A tyrosine flanked by leucine and phenylalanine lies near the C-terminus of the target, the UPF0260 protein CSA51_00185 from Pseudomonadota. This hydrophobic stretch and several acidic residues make up the site addressed by an 85-residue minibinder. All structures and effects described here come from a structural model, so they are plausible predictions that no experiment has verified.

Target sequence: MDNKHLQPTPSNDFPHRSRQFWQTTPLEQLSPAEWEALCDGCGKCCLHKAEDQDSGAVYYTDIACHLLDLHACRCSDYANRHVNVPDCISFSATDIGNMHWLPDTCAYRLRYLNEPLYDWHYLLAGNREAIHSAGESVRDFAELDHGQDWEEHILYFKP

Starting binder: MSSEILEDPPFKFRIEHYKKMFAKKRKKIDKMSRSKLKFLLKQVKIMLEFLEENADEFAEEYDIEEAIKFFKEFIKELEEKIEKQ

Here is the predicted structure of the unmutated complex.
């Protein structure tokens, strides 16, 4: 509930000035701005994934989409990501139950499972560097795609 | 981080694939940054833990002891390399 003592600021992202939407608002009720704000910025969705031809199992690689800014762990042109990369991953609240490949730490997965966000999430830590210091982003291990052989880059565990 | 990212491939197929991949990476560790070496070490430790947890179940189909030896030696090499950087 917004407090009457707070001066409203213009924001399409948080019409009620709820600072706890990540704990209390169901995923399907998040505004587009709240949906985007829930992301922890790990960059793991931008890692290429490989499918084992024999089993159908899906594995991450440590190769990131060439548009990923590795330092910031954000797409360098997010608004046009589907034009630039037609196969870029996009999902909604209804997709999450079937997306077993999502990182175990992914805010969308945690919220879907009604589990708390980690302390390093910027919404809790108050800064966007905490995730990188915690070792939970792709900043320090990923390589940008320049045509590497993906077989040499398959990860044994979800990053 | 969970070690349950592996989907349903045959155990021995996965081990041979990763052994080959890690052997190639092992040849390149002199060129790796400290951050990449630490990440690689984490990968190898998870792989070793997986092998040790499954050794008895699949020992008839694959020489697990040889694979375990490979990864243990690689871990030692990585730890020494990281310490020197």
């Amino acid at each position: 509930m917004d407090n009457k003592h707070l001066q409203p600021t213009p924001s399409n992202d948080f019409p009620h000035r709820s600072r706890q939407f990540w704990q209390t608002t169901p995923l399907e009720q998040l505004s587009p701005a709240e949906w985007e704000a829930l992301c922890d910025g790990c960059g793991k969705c931008c890692l290429h994934k490989a499918e084992d031809q024999d089993s159908g199992a899906v594995y991450y690689t440590d190769i990131a989409c060439h548009l990923l800014d590795l330092h910031a762990c954000r797409c360098s042109d997010y608004a046009n990501r589907h034009v630039n990369v037609p196969d870029c991953i996009s999902f909604s609240a209804t997709d999450i139950g079937n997306m077993h490949w999502l990182p175990d730490t992914c805010a969308y997965r945690l919220r879907y499972l009604n589990e708390p966000l980690y302390d390093w999430h910027y919404l809790l830590a108050g800064n966007r560097e905490a995730i990188h210091s915690a070792g939970e982003s792709v900043r320090d291990f990923a390589e940008l795609d320049h045509g590497q052989d993906w077989e040499e880059h398959i990860l044994y565990f979800k990053p | 981080m969970s070690s349950e990212i592996l989907e349903d491939p045959p155990f021995k197929f996965r081990i041979e694939h990763y052994k080959k991949m890690f052997a190639k990476k092992r040849k390149k560790i002199d060129k790796m940054s400290r951050s990449k070496l630490k990440f690689l070490l984490k990968q190898v430790k998870i792989m070793l833990e997986f092998l040790e947890e499954n050794a008895d179940e699949f020992a008839e189909e694959y020489d697990i002891e040889e694979a375990i030896k490979f990864f243990k030696e690689f871990i030692k090499e990585l730890e020494e390399k990281i310490e020197k950087q």

Each trial changes the binder and is compared with the baseline, the best design so far.

Trial 1 is L6A+K24M. Leu6, in the binder's opening loop, rests against target Tyr59, and Lys24, in helix 1, forms a salt bridge with target Glu152. Should the pair be adopted, the target is predicted to be held about equally tightly, so the baseline stays. Neither new residue keeps a steady contact, which suggests that the lost interactions contribute little here.

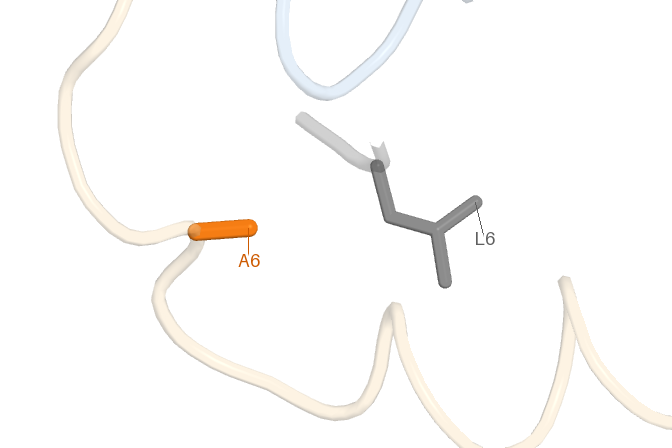
L6A, with the old binder laid onto the new pose, has the old side chain in gray and the new in orange, while target residues, blue in other close-ups, are too distant to appear. Only one of the repeated predictions is pictured each time, with dashes for its possible hydrogen bonds; the text goes by what most predictions agree on, which may be fewer bonds.

Trial 2 is F13Y+K36R. Phe13 in helix 1 touches target Asp52, and Lys36 in helix 2 pairs with target Glu143. The modeled complex suggests that binding is essentially unchanged, and neither change is kept. Tyr13 has no lasting partner, while Arg36 bridges to target Asp62 and Glu143 and hydrogen-bonds to the Phe141 backbone. Either positive side chain seems to suit this acidic patch.

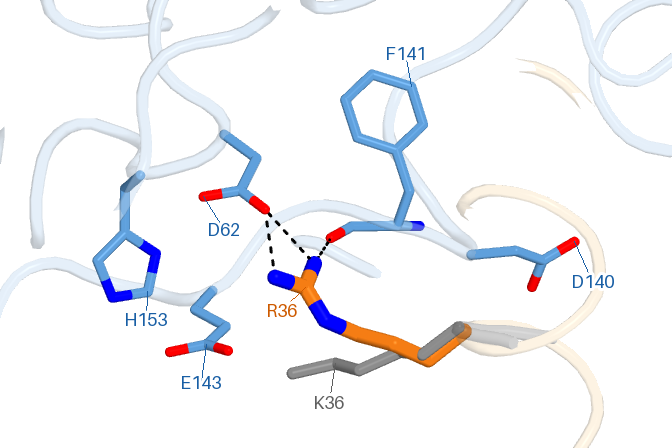
K36R is shown with target Asp62, Phe141 and Glu143.

Trial 3, M1D+D8Q, alters loop residues that have no steady hold on the target. If it is introduced, binding is expected to stay about the same, and the baseline stands. Asp1 remains free and Gln8 only grazes target Tyr59, probably too lightly to matter.

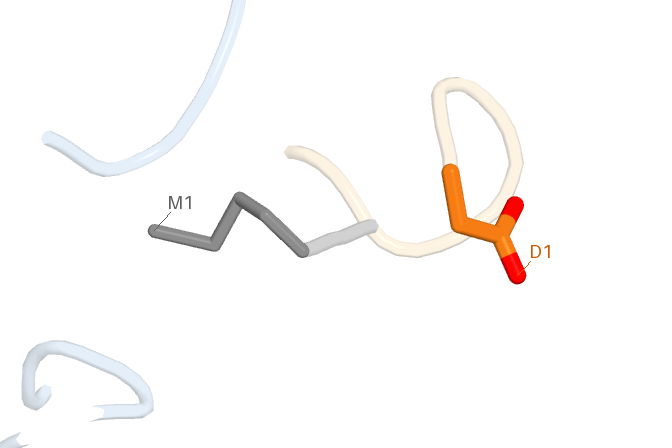
M1D is shown with the old binder laid onto the new pose and no target residue in range.

Trial 4, M1Y+L6Q, replaces the free Met1 and the leucine lying against target Tyr59. Once it is in the sequence, predicted affinity is about unchanged, so it is set aside. The binder shifts: Tyr1 meets target Ile89 and Trp101, binder Ile5 meets target Val58 and Trp101, and Gln6 brushes Val58. Losing Leu6's packing, and binder Met21's contact with target Glu152, may offset these gains.

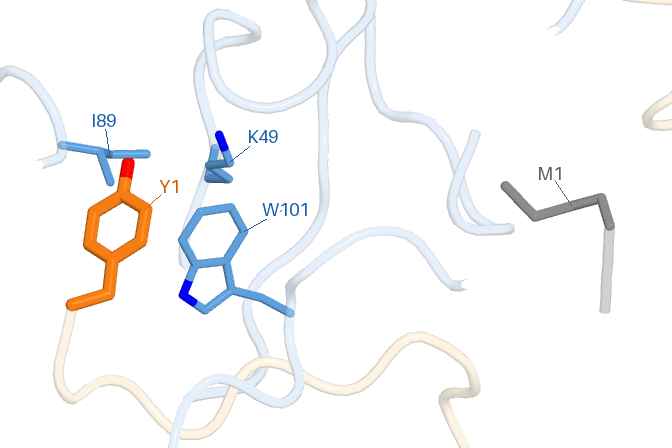
M1Y is shown with target Lys49, Ile89 and Trp101.

Trial 5 is S35D+K36V+F50V, all in helix 2. Ser35 touches target Asp140, Lys36 pairs with target Glu143, and Phe50 has no stable partner. Should these changes be adopted, the target is expected to be held more weakly, and they are dropped. The model cannot place this variant reliably, so its contacts are unknown. Adding a negative charge and removing a positive one beside acidic residues plausibly causes repulsion.

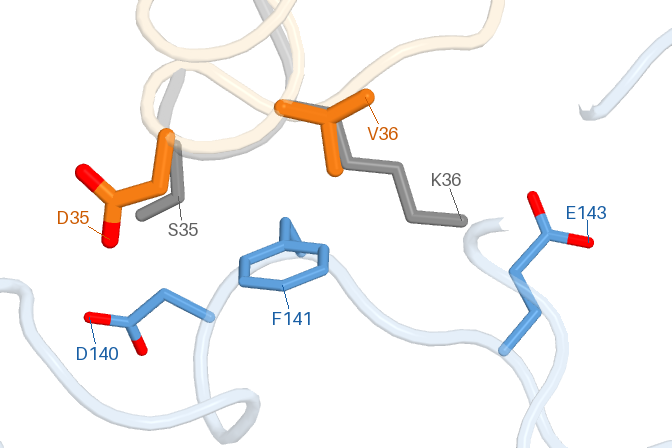
S35D+K36V is laid onto the earlier pose beside target Asp140, Phe141 and Glu143.

Trial 6 is Q43E+I46L. In helix 2, Gln43 skims target Leu155, Tyr156 and Phe157, and Ile46 leans on Phe157. The modeled complex suggests no real difference in binding, so the baseline remains. Glu43 settles against target Tyr156 and Phe157, and Leu46 retains Phe157. However, the pose shifts and binder Lys25 and Lys28 lose their polar links to target Glu152, perhaps cancelling any benefit.

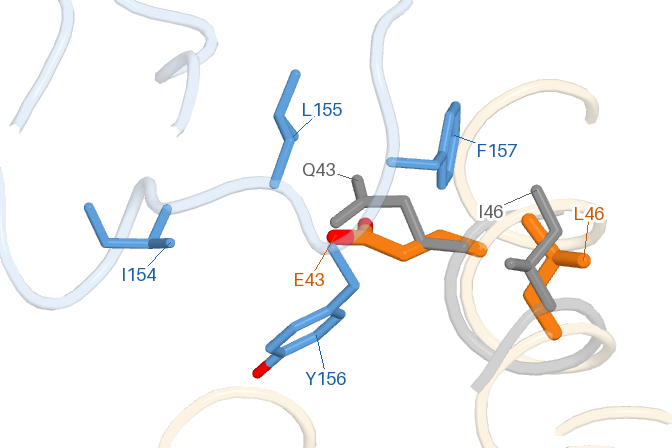
Q43E+I46L is shown with target Ile154 through Phe157.

Trial 7 is S2W+P9N+F39R. In the loop, Ser2 is free and Pro9 touches target Ser55, while Phe39 in helix 2 lies against target Phe141 and Leu155. If these changes are introduced, binding is predicted to weaken, and they are discarded. No dependable pose emerges. A charged arginine would be a poor match for those hydrophobic partners, though the loop changes could also contribute.

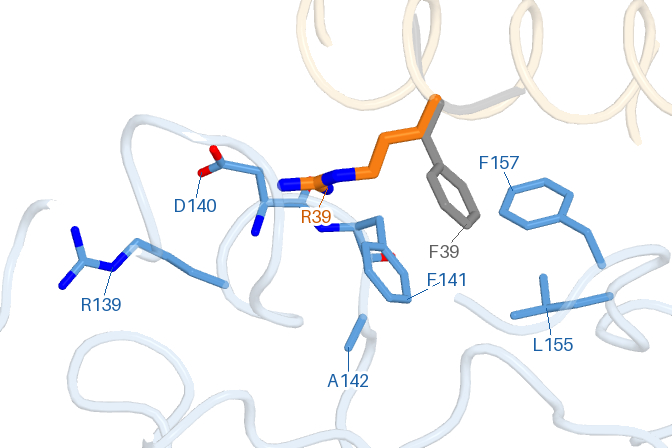
F39R is laid onto the earlier pose near target Phe141, Leu155 and Phe157.

Trial 8 is L6F+D8L+F39T. Leu6 contacts target Tyr59, Asp8 is free, and Phe39 contacts target Phe141 and Leu155. With these changes in the sequence, computed affinity is lower, and the baseline stays. The placement is again uncertain. Removal of Phe39 is shared with the previous trial, suggesting that its ring matters, although neither trial isolates it.

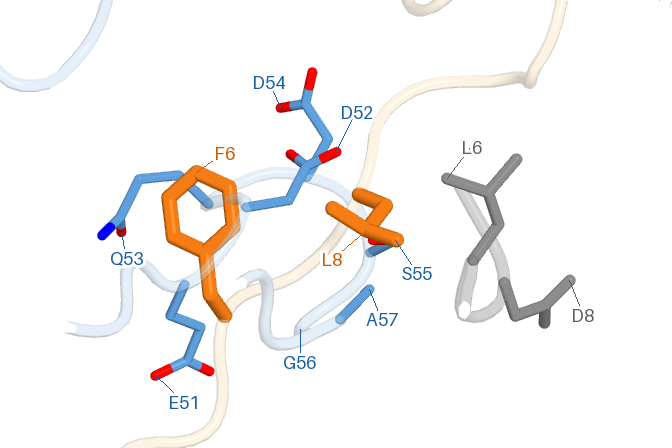
L6F+D8L is laid onto the earlier pose beside target Glu51 through Ala57.

Trial 9 is S3E+F50D. Neither Ser3 in the loop nor Phe50 in helix 2 steadily touches the target. Should the pair be adopted, the target is predicted to be held far more tightly, and this becomes the baseline. Asp50 lies against target Tyr156 and hydrogen-bonds to it, as a carboxylate readily does with a tyrosine hydroxyl. In the shifted pose, binder His17 bonds to the backbone of target Glu151, and binder Gln43 closes onto target Leu155 and Tyr156. Glu3 stays free, making Asp50 the likelier cause, but the two are not tested apart.

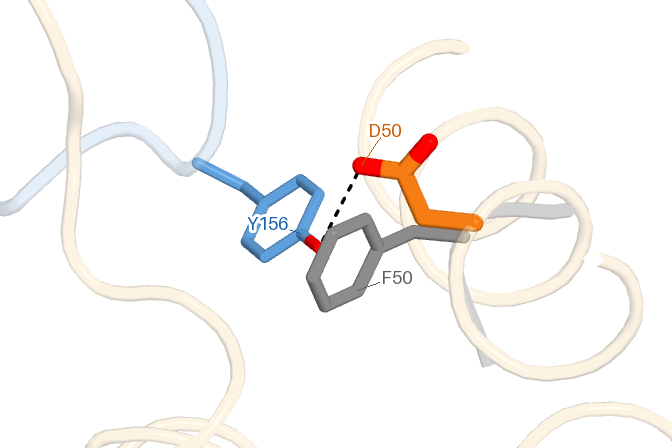
F50D is shown with target Tyr156.

Trial 10 is F39V+Q43D. Phe39 now contacts target Phe141, Leu155 and Phe157, while Gln43 lies along target Leu155 through Phe157 and bonds to the Tyr156 backbone. The modeled complex suggests that the pair greatly loosens binding, so it is rejected. Val39 no longer reaches target Leu155, although Asp43 adds a bond to the target's Phe157 backbone. The pose moves, giving binder Lys25 and Lys36 new polar links but parting binder His17 from target Glu151 and binder Tyr18 from target Ile154. Extra polar bonds apparently cannot repay lost hydrophobic packing, and partly burying Asp43 may be costly too.

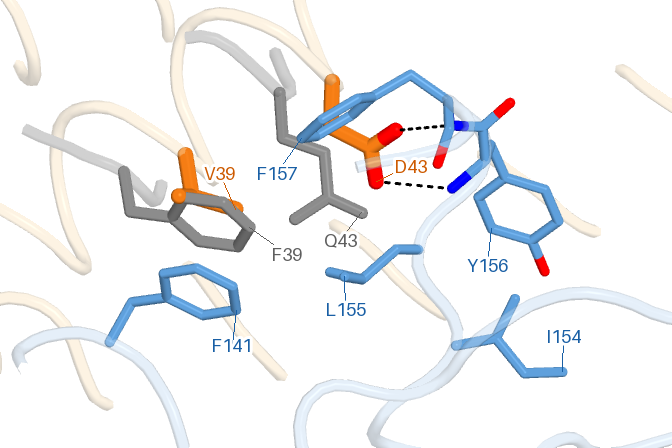
F39V+Q43D is shown with target Phe141 and Ile154 through Phe157.

Trial 11 is F13R+I15F+H17M, in helix 1. Phe13 and Ile15 lack steady contacts in this baseline, and His17 touches target Glu151 and bonds to its backbone. If these changes are introduced, binding is expected to improve, and all are carried forward. Arg13 forms salt bridges with target Asp52 and Asp54, Phe15 is free, and Met17 grazes target Ile154. As the pose adjusts, binder Arg14 reaches target Tyr59 and binder Gln43 loses its packing against target Tyr156. Charge pairing by Arg13 is the most plausible explanation, though it is not isolated.

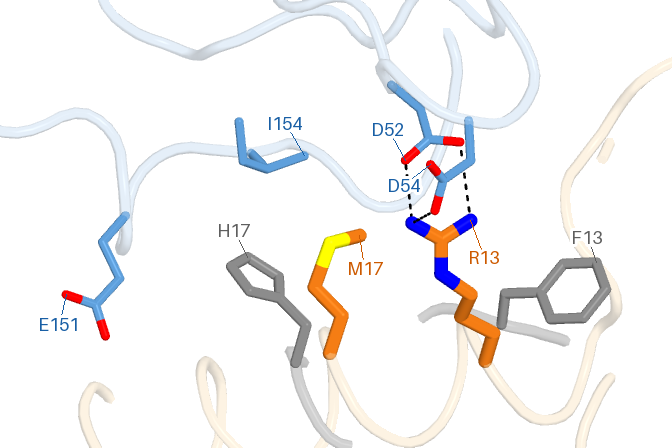
F13R+H17M is shown with target Asp52, Asp54, Glu151 and Ile154.

Trial 12 is S35W+K36L. Ser35 hydrogen-bonds to the backbone of target Asp140, while Lys36 touches target Phe141 and pairs with Glu143. Once both changes are in the sequence, predicted affinity is far lower, and neither is kept. The model finds no trustworthy arrangement. As in trial 5, a small polar residue and a positive charge disappear together, so either may be needed, and tryptophan may also crowd the target loop.

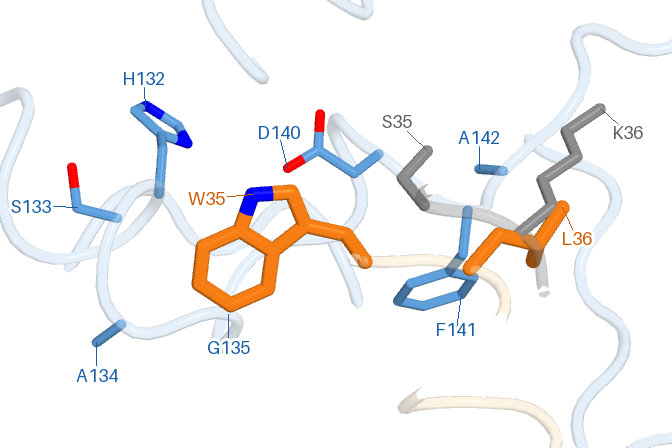
S35W+K36L is laid onto the earlier pose near target His132 through Gly135 and Asp140 through Ala142.

Trial 13 is Y18F+M21I, in helix 1. Tyr18 sits among target Tyr59, Ile154, Leu155 and Tyr156 and bonds to the Leu155 backbone, while Met21 touches target Glu152 and Ile154. Should the pair be adopted, the target is expected to be held more tightly, and it joins the baseline. Both positions keep their packing partners, though Phe18 lacks the hydrogen bond. Binder Arg14 moves from target Tyr59 to Tyr156 and bonds to its backbone. This largely hydrophobic patch may prefer a ring without a hydroxyl, or the less flexible isoleucine may help.

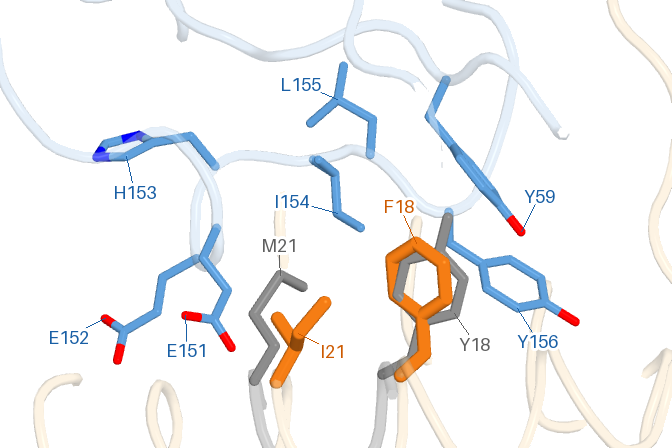
Y18F+M21I is shown with target Tyr59 and Glu151 through Tyr156.

Trial 14 is I46Q+M47V+A59L, in helix 2. Ile46 contacts target Tyr156 and Phe157, Met47 contacts Tyr156, and Ala59 is free. The modeled complex suggests that binding hardly changes, and the baseline stands. Gln46 and Val47 keep the same partners, implying some tolerance at these positions. Binder Leu6 and Pro9 lose touch with target Val58 and Ala57, respectively, at no evident net cost.

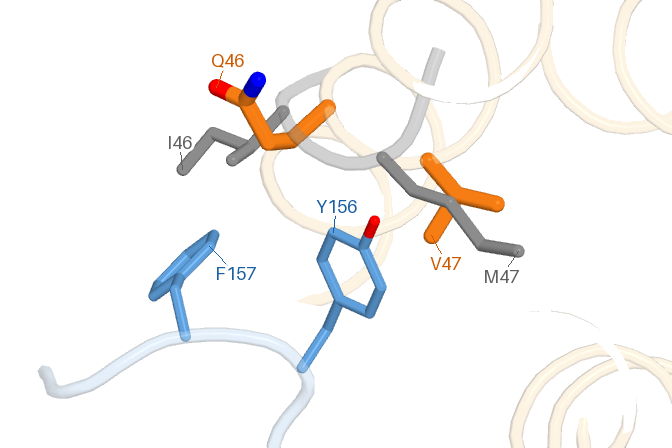
I46Q+M47V is shown with target Tyr156 and Phe157.

Trial 15, D8N+I46Q, replaces the free loop residue Asp8 and the isoleucine against target Tyr156 and Phe157. If it is introduced, binding is predicted to stay about the same, and it is not retained. Asn8 is free, Gln46 reaches both rings, and binder Gln43 regains its packing against target Tyr156. Glutamine's methylene groups may substitute adequately for isoleucine.

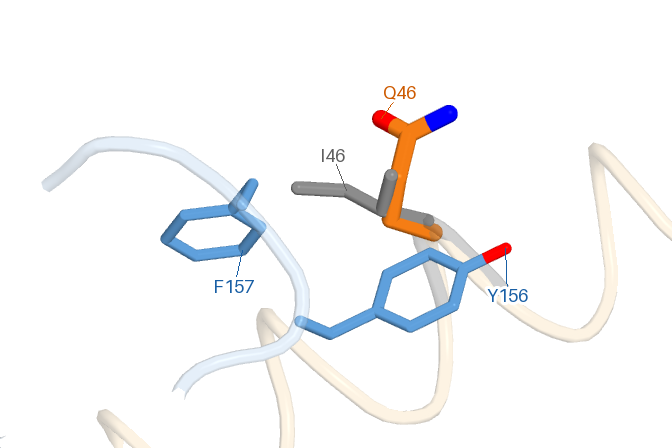
I46Q is shown with target Tyr156 and Phe157.

The best design comes from trial 13 and carries S3E+F13R+I15F+H17M+Y18F+M21I+F50D. It is predicted to bind far better than the start, and its interface is modeled with confidence.

Final binder: MSEEILEDPPFKRRFEMFKKIFAKKRKKIDKMSRSKLKFLLKQVKIMLEDLEENADEFAEEYDIEEAIKFFKEFIKELEEKIEKQ

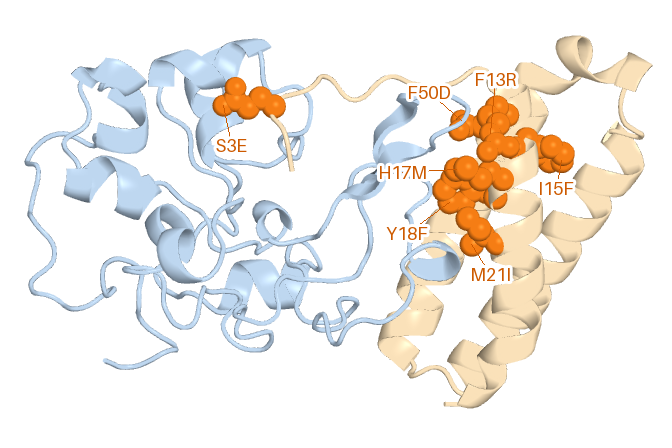
The whole final complex shows the target in pale blue and the binder in pale orange, with side chains that differ from the start as orange spheres.

The predictions favor a binder that covers target Ile154 through Phe157 with hydrophobic side chains: phenylalanine at binder positions 18 and 39, supported by isoleucine at 21. They also favor polar partners for target Tyr156, with binder Asp50 bonding to its side chain and binder Arg14 and Gln43 to its backbone. Around this center, positive charges suit the acidic rim, with binder Arg13 facing target Asp52 and Asp54, binder Lys28 facing target Glu152, and lysine or arginine at binder position 36 facing target Glu143, next to a small serine at 35.

The binder's opening loop and positions 46 and 47 appear more forgiving. Although every trial combines changes, the predictions argue against a small or charged residue at 39, against acidic or bulky residues at 35 together with loss of the charge at 36, and against trading hydrophobic packing for extra polar bonds.